Minibinder design against a Marinobacter cAMP-binding domain

The starting design was a 67-residue minibinder whose two helices and connecting loop lay against a largely helical face of the target. That target was a Marinobacter cAMP-binding domain of the kind found in CRP and in regulatory subunits of cAMP-dependent protein kinases. All structures and effects described here were computed, and none was confirmed by experiment.

Target sequence: MNSRFRPPETSPTTDIALLNGLSRAFGISLNGKQDGPDACFLGDLARLFHPHQVDAETSLEKHDSPWTNVYLIESGVLRLFRESPTGKVAVHHFFSEGDLVWPVFGRSRTVRNTLCLTSSLPAKLWVADFSAFRAAIQNHGDGRWQKFALVLTEEIAELTSMREYRKQTMPATQRYQILLEEYPELVRRVPDNQLASWLGVVPATFSRLKTGHR

Starting binder sequence: HRSKKEIMEAFGDSFEEFREFLEDAKKDPDSEDNFLGLDRDQFQEALDRFDDVFEHYRDLLREELER

Modelled complex:
């Protein structure tokens, strides 16, 4: 009998990171409560996730393969990118600590190139099967899944619209300054060539932006 | 060098991929490719929210280009 089981051991920080990320994704605050419907909901979701540690540049989701996992980032940075048929790489977005990453981005069924997900830094991840994740949310009812999916749709539209608006209306120097203001930790941690790709400039231009800024 | 019309078209084109996904999923919500698991009315609401955000930024872009 195991009345106080800890197998496999999850650190208190690891469990806290997972629960905090899930709480944020669903707009739930437990305020220290360990019971009730919201705690049950988050606990049921958390049990679907398993720890997974990867080195930098580890491919997590590849083009031409089903994207079936949900990721929550405890530490590290993942990049979402498209590889063209000629092998050119375009970074669409970076995900970092606390972000929930899921297969809505593999949705490009009408384009031959699919989006890929790869670690930019060594990462500690929590990984769950997407179908199980969705089913658990749907089984808790109250339209939680539909609300989550609609909010995400708005966020994707907002992110894409803002990025494209800035790209069409601002010079690279201004976009770089915004990158520093909104994502200072990414600029410090992520390789310059990946940031250059995200900003839509060649590496030499990105280097000049960094030097001229300082 | 790009005209205002070309810029507005490129802006619209950048959204077509995700919007097509939502439209296709609405047409066949029972498909195994419908990983969102929404019904037709819910996909229509998602399209409406997507279009509202898109039109807001399209209008901002048009205004900026006309300055």
């Amino acid at each position: 009998m195991n009345s106080r089981f800890r197998p496999p051991e999850t650190s208190p920080t690891t469990d806290i990171a997972l629960l905090n990320g899930l709480s944020r994704a669903f707009g739930i605050s437990l305020n220290g409560k360990q019971d009730g419907p919201d705690a049950c909901f988050l606990g049921d979701l958390a049990r679907l996730f398993h720890p997974h540690q990867v080195d930098a540049e580890t491919s997590l989701e590849k083009h031409d393969s089903p994207w079936t996992n949900v990721y929550l980032i405890e530490s590290g940075v993942l990049r979402l990118f498209r590889e063209s048929p000629t092998g050119k790489v375009a970074v669409h977005h970076f995900f970092s600590e606390g972000d929930l990453v899921w297969p809505v981005f593999g949705r490009s069924r009408t384009v031959r190139n699919t989006l890929c997900l790869t670690s930019s830094l060594p990462a500690k991840l929590w990984v769950a099967d997407f179908s199980a994740f969705r089913a658990a949310i749907q089984n808790h009812g109250d339209g939680r899944w539909q609300k989550f999916a609609l909010v995400l749709t708005e966020e994707i539209a907002e992110l894409t619209s803002m990025r494209e608006y800035r790209k069409q209306t601002m010079p690279a120097t201004q976009r770089y300054q915004i990158l520093l203001e909104e994502y200072p930790e990414l600029v410090r941690r992520v390789p310059d060539n990946q940031l250059a790709s995200w900003l839509g400039v060649v590496p030499a231009t990105f280097s000049r932006l960094k030097t001229g800024h300082r | 060098h790009r005209s205002k019309k070309e810029i507005m078209e490129a802006f619209g084109d950048s959204f077509e991929e995700f919007r097509e996904f939502l439209e296709d999923a609405k047409k066949d919500p029972d498909s195994e490719d419908n990983f969102l698991g929404l019904d037709r009315d819910q996909f229509q609401e998602a399209l409406d929210r997507f279009d509202d955000v898109f039109e807001h930024y399209r209008d901002l872009l048009r205004e900026e280009l006309e300055r």

On the binder's first helix, Phe11, Phe15 and Phe18 covered the target helix between Thr153 and Tyr165, and Glu17 formed a salt bridge with target Arg82. In the binder's loop, Phe35 sat among target Pro103, Val104, Arg107 and Phe130. The second helix followed the target from Gln146 to Thr169, pairing binder Arg49 with target Glu154 and binder Tyr57 with target Glu158. Each trial mutated the working design, meaning the best binder up to that point.

Trial 1. D33E and F35E both fell in the binder's loop. Asp33 had no consistent partner, while Phe35 packed against target Pro103, Val104, Arg107 and Phe130 and made a backbone hydrogen bond to Arg134. The variant was predicted to bind worse and was dropped. Glu33 only grazed target Arg109. Glu35 kept the backbone bond and formed a salt bridge with Arg107, but lost Pro103 and Val104. The new ion pair may not have repaid the cost of placing a charge in a largely nonpolar patch.

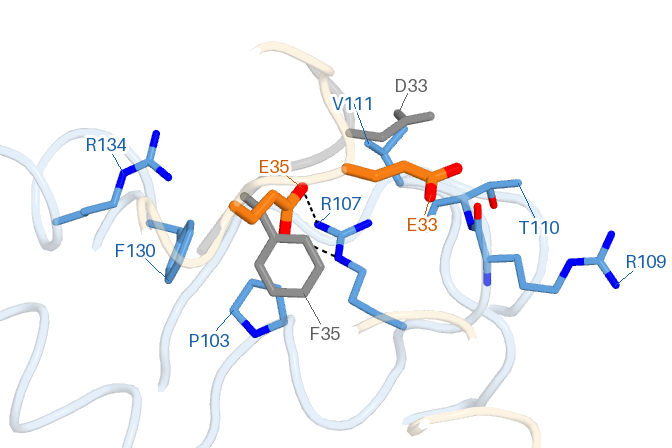
F35E and D33E near target Pro103, Arg107, Arg109 and Phe130, with old side chains in gray, new ones in orange and target residues in blue. Each close-up shows one of several predicted models, with close polar atoms joined by dashes; some don't hold up in repeat predictions, and the text doesn't count them.

Trial 2. F15Y changed a first-helix residue resting on target Thr160 and Ser161, and L61E changed a second-helix residue resting on target Tyr165. This was a poorer predicted binder, so the starting design stayed. Tyr15 hardly reached Thr160, and Glu61 left Tyr165 for Gln168, coming close to the target's Glu164. Lost packing and repulsion between the glutamates could both have contributed.

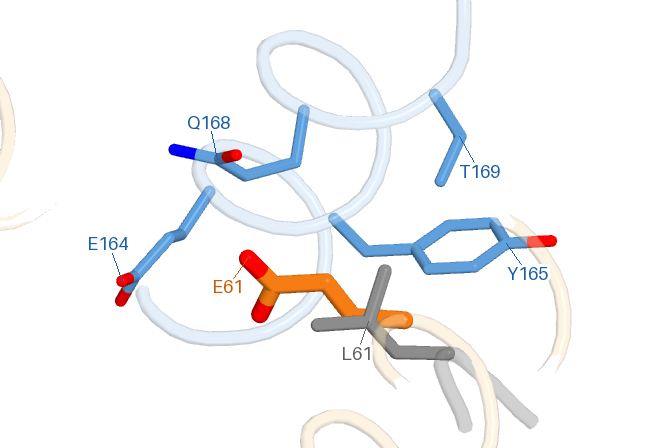
L61E beside target Glu164, Tyr165, Gln168 and Thr169.

Trial 3. D24R replaced a first-helix aspartate that brushed target Arg109. R49E replaced the second-helix arginine that lay against target Leu150 and formed a salt bridge with Glu154. The pair was predicted to bind worse and was not kept. No reliable pose emerged, so the new contacts were unknown. Each reversal would have put like charges together in the original arrangement, a plausible cause.

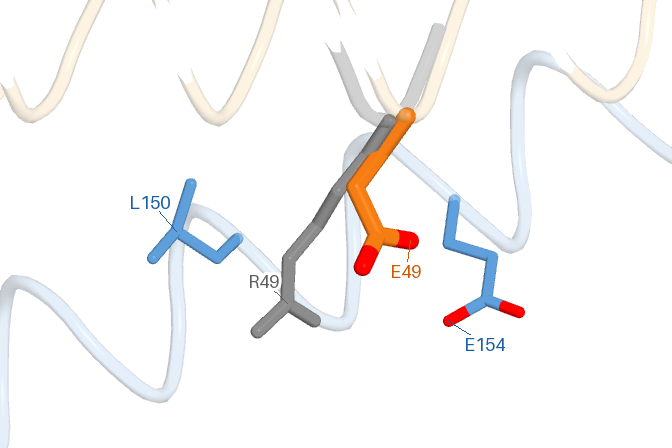
R49E with target Leu150 and Glu154.

Trial 4. F21Y added a hydroxyl to a first-helix ring lying on target Arg107, and F35V shrank the loop residue in the patch around target Pro103 and Phe130. Predicted binding was about the same, and neither mutation was adopted. Tyr21 touched Arg109 as well as Arg107. Val35 gave up Val104 and Arg107 but held Pro103, Phe130 and the backbone bond to Arg134, and also met Ser108. Binder Leu36 picked up Val104, suggesting that the loop could manage without a ring at position 35.

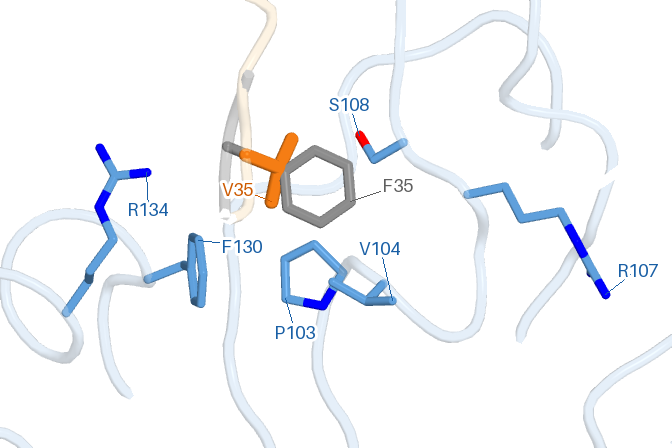
F35V among target Pro103, Val104, Arg107, Ser108, Phe130 and Arg134.

Trial 5. F50W enlarged a second-helix residue packed on target Ala157, and E64P replaced one near the end of that helix that touched target Thr169. The variant was predicted to bind far worse and was discarded. It could not be placed on the target with confidence. Tryptophan may have been too bulky against Ala157, or proline, which lacks a backbone amide hydrogen, may have disrupted the helix.

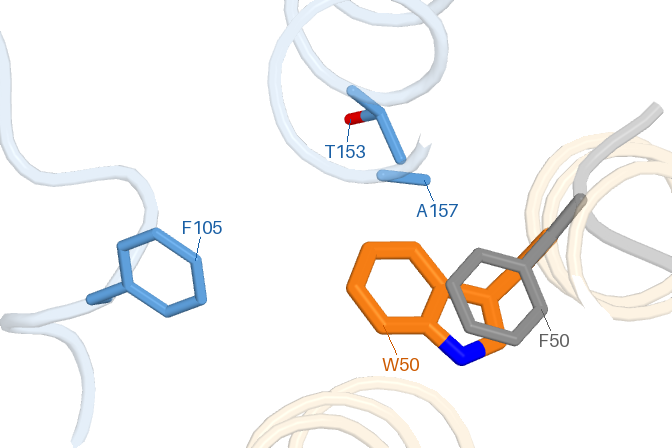
F50W near target Phe105, Thr153 and Ala157.

Trial 6. F35W put a larger ring into the loop's patch by target Pro103 and Phe130, while F50M put a flexible chain in place of the ring on target Ala157. Predicted binding changed little, and the starting design remained. Trp35 and Met50 reproduced the contacts of the phenylalanines they replaced. Both sites appeared to accept more than one hydrophobic shape.

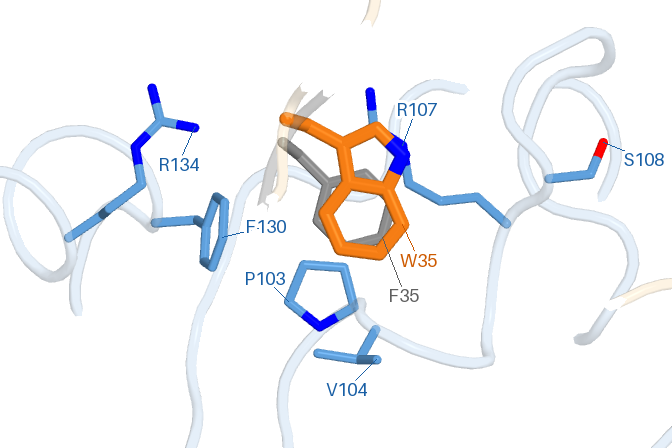
F35W with target Pro103, Val104, Arg107 and Phe130.

Trial 7. R2Y removed an N-terminal arginine that hydrogen-bonded to target Gln168. A46Y replaced a second-helix alanine that lightly touched target Leu150 and Thr153. The result was a far poorer predicted binder and was set aside. Without a dependable pose the reason was uncertain, but a tyrosine in the space of an alanine could have wedged the binder and target helices apart.

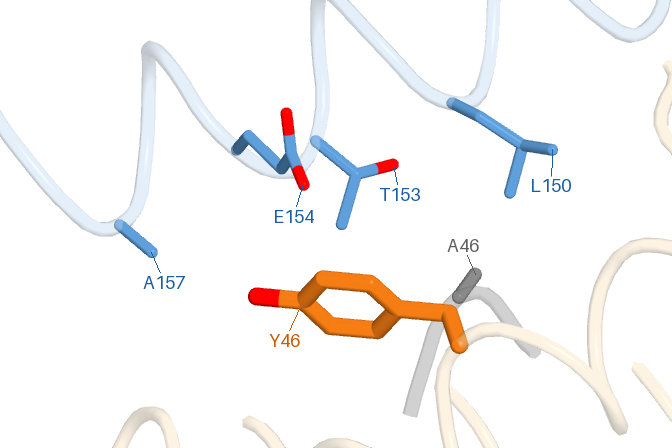
A46Y laid onto the earlier design's pose, with target Leu150, Thr153, Glu154 and Ala157.

Trial 8. F15Q replaced the ring on target Thr160 and Ser161 with an amide. Y57W enlarged the second-helix residue that hydrogen-bonded to target Glu158 and packed against it, Ser161, Met162 and Tyr165. This variant was predicted to bind better and became the working design. Gln15 formed a hydrogen bond with Thr160, and Trp57 kept all of the tyrosine's contacts. An amide likely suited the hydroxyl-bearing target surface, and the indole offered a broader face while still donating a hydrogen bond. Either change might have carried the gain.

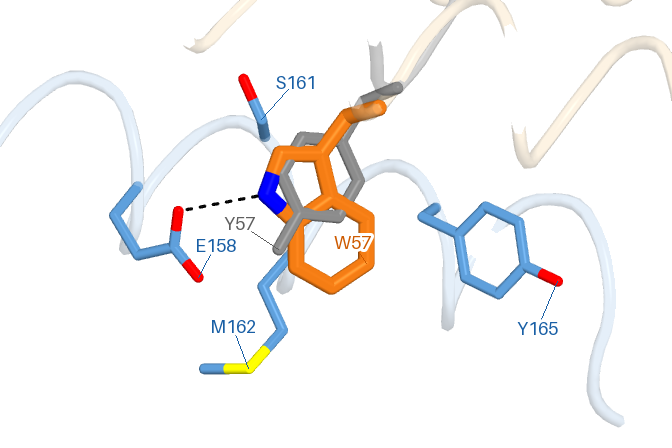
Y57W against target Glu158, Ser161, Met162 and Tyr165.

Trial 9. F35V was now paired with L60K. In the working design, Phe35 touched target Pro103, Val104 and Phe130, while Leu60 on the second helix only skimmed target Tyr165. The combination was a better predicted binder, and both mutations were carried forward. Val35 retained Pro103, Phe130 and the backbone bond to Arg134, and Lys60 settled onto Tyr165. Elsewhere, binder Phe21 reached target Val104 and binder Gln15 bonded to the backbone of target Thr160. Lysine can lay its long chain across a ring while keeping its charge in water, which may have helped, though its effect was not isolated.

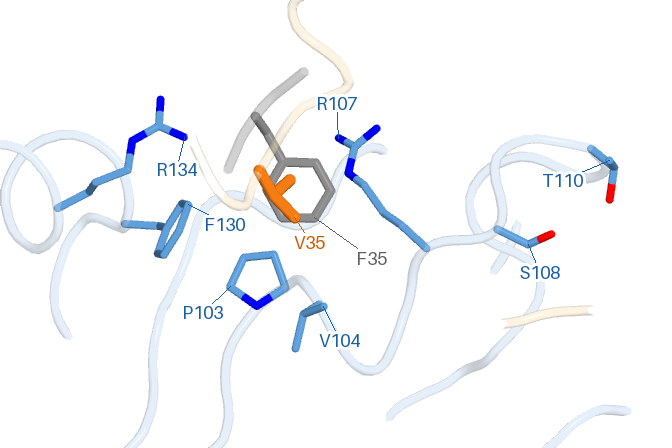
F35V near target Pro103, Val104, Phe130 and Arg134.

Trial 10. F54V and E64F both lay on the second helix, where Phe54 scarcely touched target Ser161 and Glu64 packed on target Tyr165 and Thr169. The new sequence was predicted to bind better and took over as the working design. Val54 made only glancing contact with Ala157 and Ser161, and Phe64 rested on Thr169. Binder Phe50 gained target Thr153 and binder Val53 gained target Glu154, although some first-helix contacts were lost. The smaller residue at 54 perhaps let the second helix seat more closely, but the contacts did not settle which mutation mattered.

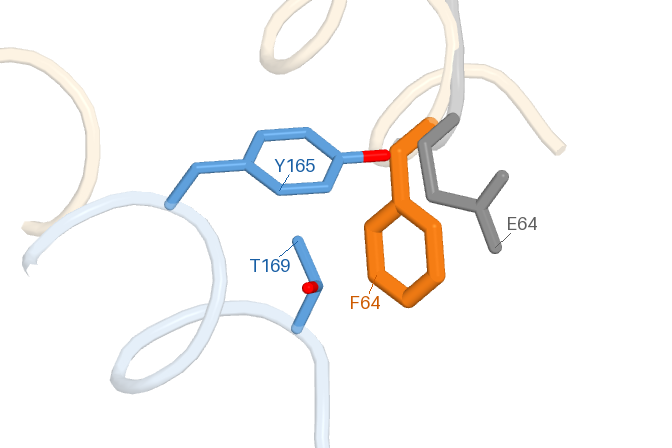
E64F beside target Tyr165 and Thr169.

Trial 11. D33Y changed a loop residue at the fringe of target Arg109, Thr110 and Val111, and E45R reversed the charge of a second-helix residue lying on target Leu150. The variant was predicted to bind about as well, and was not taken forward. Tyr33 packed on Thr110 and Val111 with no evident benefit. Arg45 still lay on Leu150, a contact that probably depended on the side chain's carbons more than its charge.

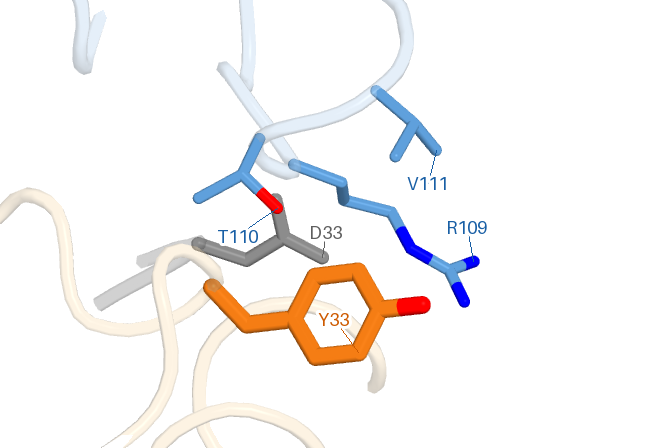
D33Y with target Arg109, Thr110 and Val111.

Trial 12. R2P and I7T altered the binder's N-terminal end, where Arg2 now only brushed target Gln168 and Ile7 packed against it. Predicted binding was essentially unchanged, so the working design stood. Pro2 had no lasting contact, while Thr7 stayed on Gln168. This edge of the interface seemed undemanding.

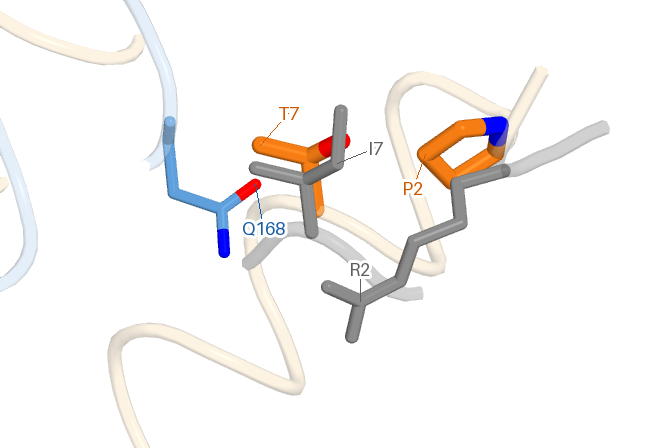
I7T and R2P near target Gln168.

Trial 13. Q15N shortened the amide that by now packed on and hydrogen-bonded to target Thr160 and Ser161. F50Y added a hydroxyl to the ring on target Thr153 and Ala157. The variant was neither a better nor a poorer predicted binder and was passed over. Asn15 kept only the hydrogen bond to Ser161, and Tyr50 packed as phenylalanine had. A shorter amide apparently sufficed.

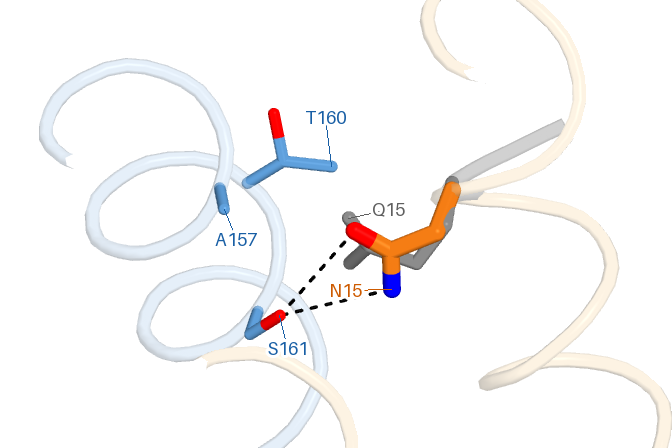
Q15N by target Ala157, Thr160 and Ser161.

Trial 14. R2H replaced the arginine grazing target Gln168, and Q42H replaced a second-helix glutamine resting on target Gln146. Predicted binding again stayed level, and the working design was retained. His2 found no regular partner, and His42 took over the contact with Gln146, consistent with one medium-sized polar residue standing in for another.

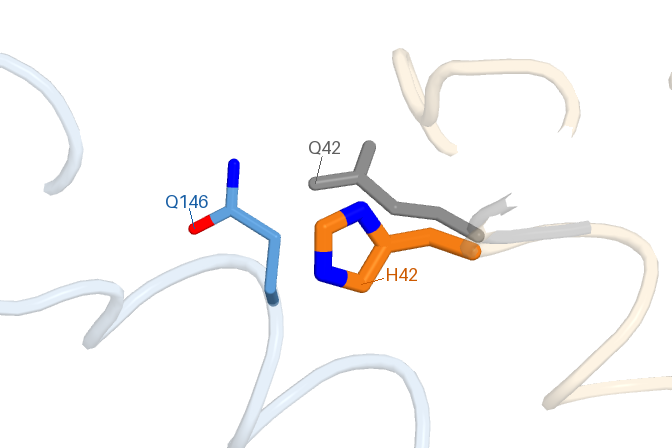
Q42H next to target Gln146.

Trial 15. Q15Y replaced the amide bonded to target Thr160 and Ser161, and F50Y again changed the ring on target Thr153 and Ala157. This pair was predicted to bind worse and was dropped. Tyr50 kept its packing, but Tyr15 lost the hydrogen bonds and made only faint contact with Thr160. Because the variant differed from that of trial 13 only at position 15, the loss pointed to Tyr15, whose long, rigid side chain probably could not engage the target's hydroxyls.

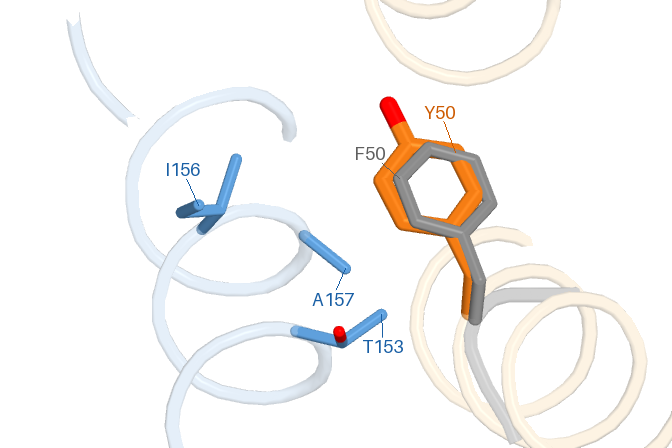
F50Y with target Thr153, Ile156 and Ala157.

The best design overall came from trial 10 and carried F15Q, F35V, F54V, Y57W, L60K and E64F. It had a confidently modelled interface and was predicted to bind far better than the starting design.

Final binder sequence: HRSKKEIMEAFGDSQEEFREFLEDAKKDPDSEDNVLGLDRDQFQEALDRFDDVVEHWRDKLREFLER

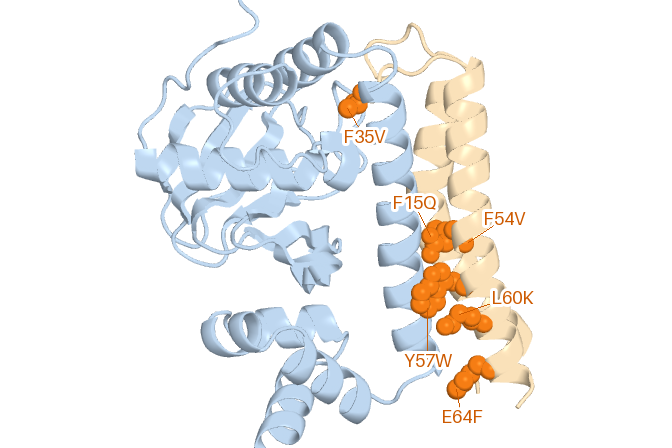
The whole final complex, with the target in pale blue, the binder in pale orange and side chains that differ from the start as orange spheres.

The predictions favored a binder that tracked the target helix from Gln146 to Thr169. Along it, they favored an amide at binder position 15 facing target Thr160 and Ser161, a residue such as Phe, Met or Tyr at 50 over target Ala157, and an aromatic hydrogen-bond donor at 57 beside target Glu158. Binder Lys60 and Leu61 covered target Tyr165, and Val54 and Phe64 were favored as a pair. In the loop, a hydrophobic residue at 35, even one as small as valine, suited target Phe130, while the backbone bonded to target Arg134 and Trp145. The salt bridges from binder Arg49 to target Glu154 and from binder Glu17 to target Arg82 persisted, as did the packing of binder Phe11 and Phe18, though of these only Arg49 was ever mutated. Binder positions 2, 7, 42 and 45 appeared tolerant.

The clearest thing to avoid in the predictions was tyrosine at binder position 15. Glutamate at 35, 49 or 61, arginine at 24, tyrosine at 46, tryptophan at 50 and proline at 64 were also suspect, although each was tried only alongside another mutation.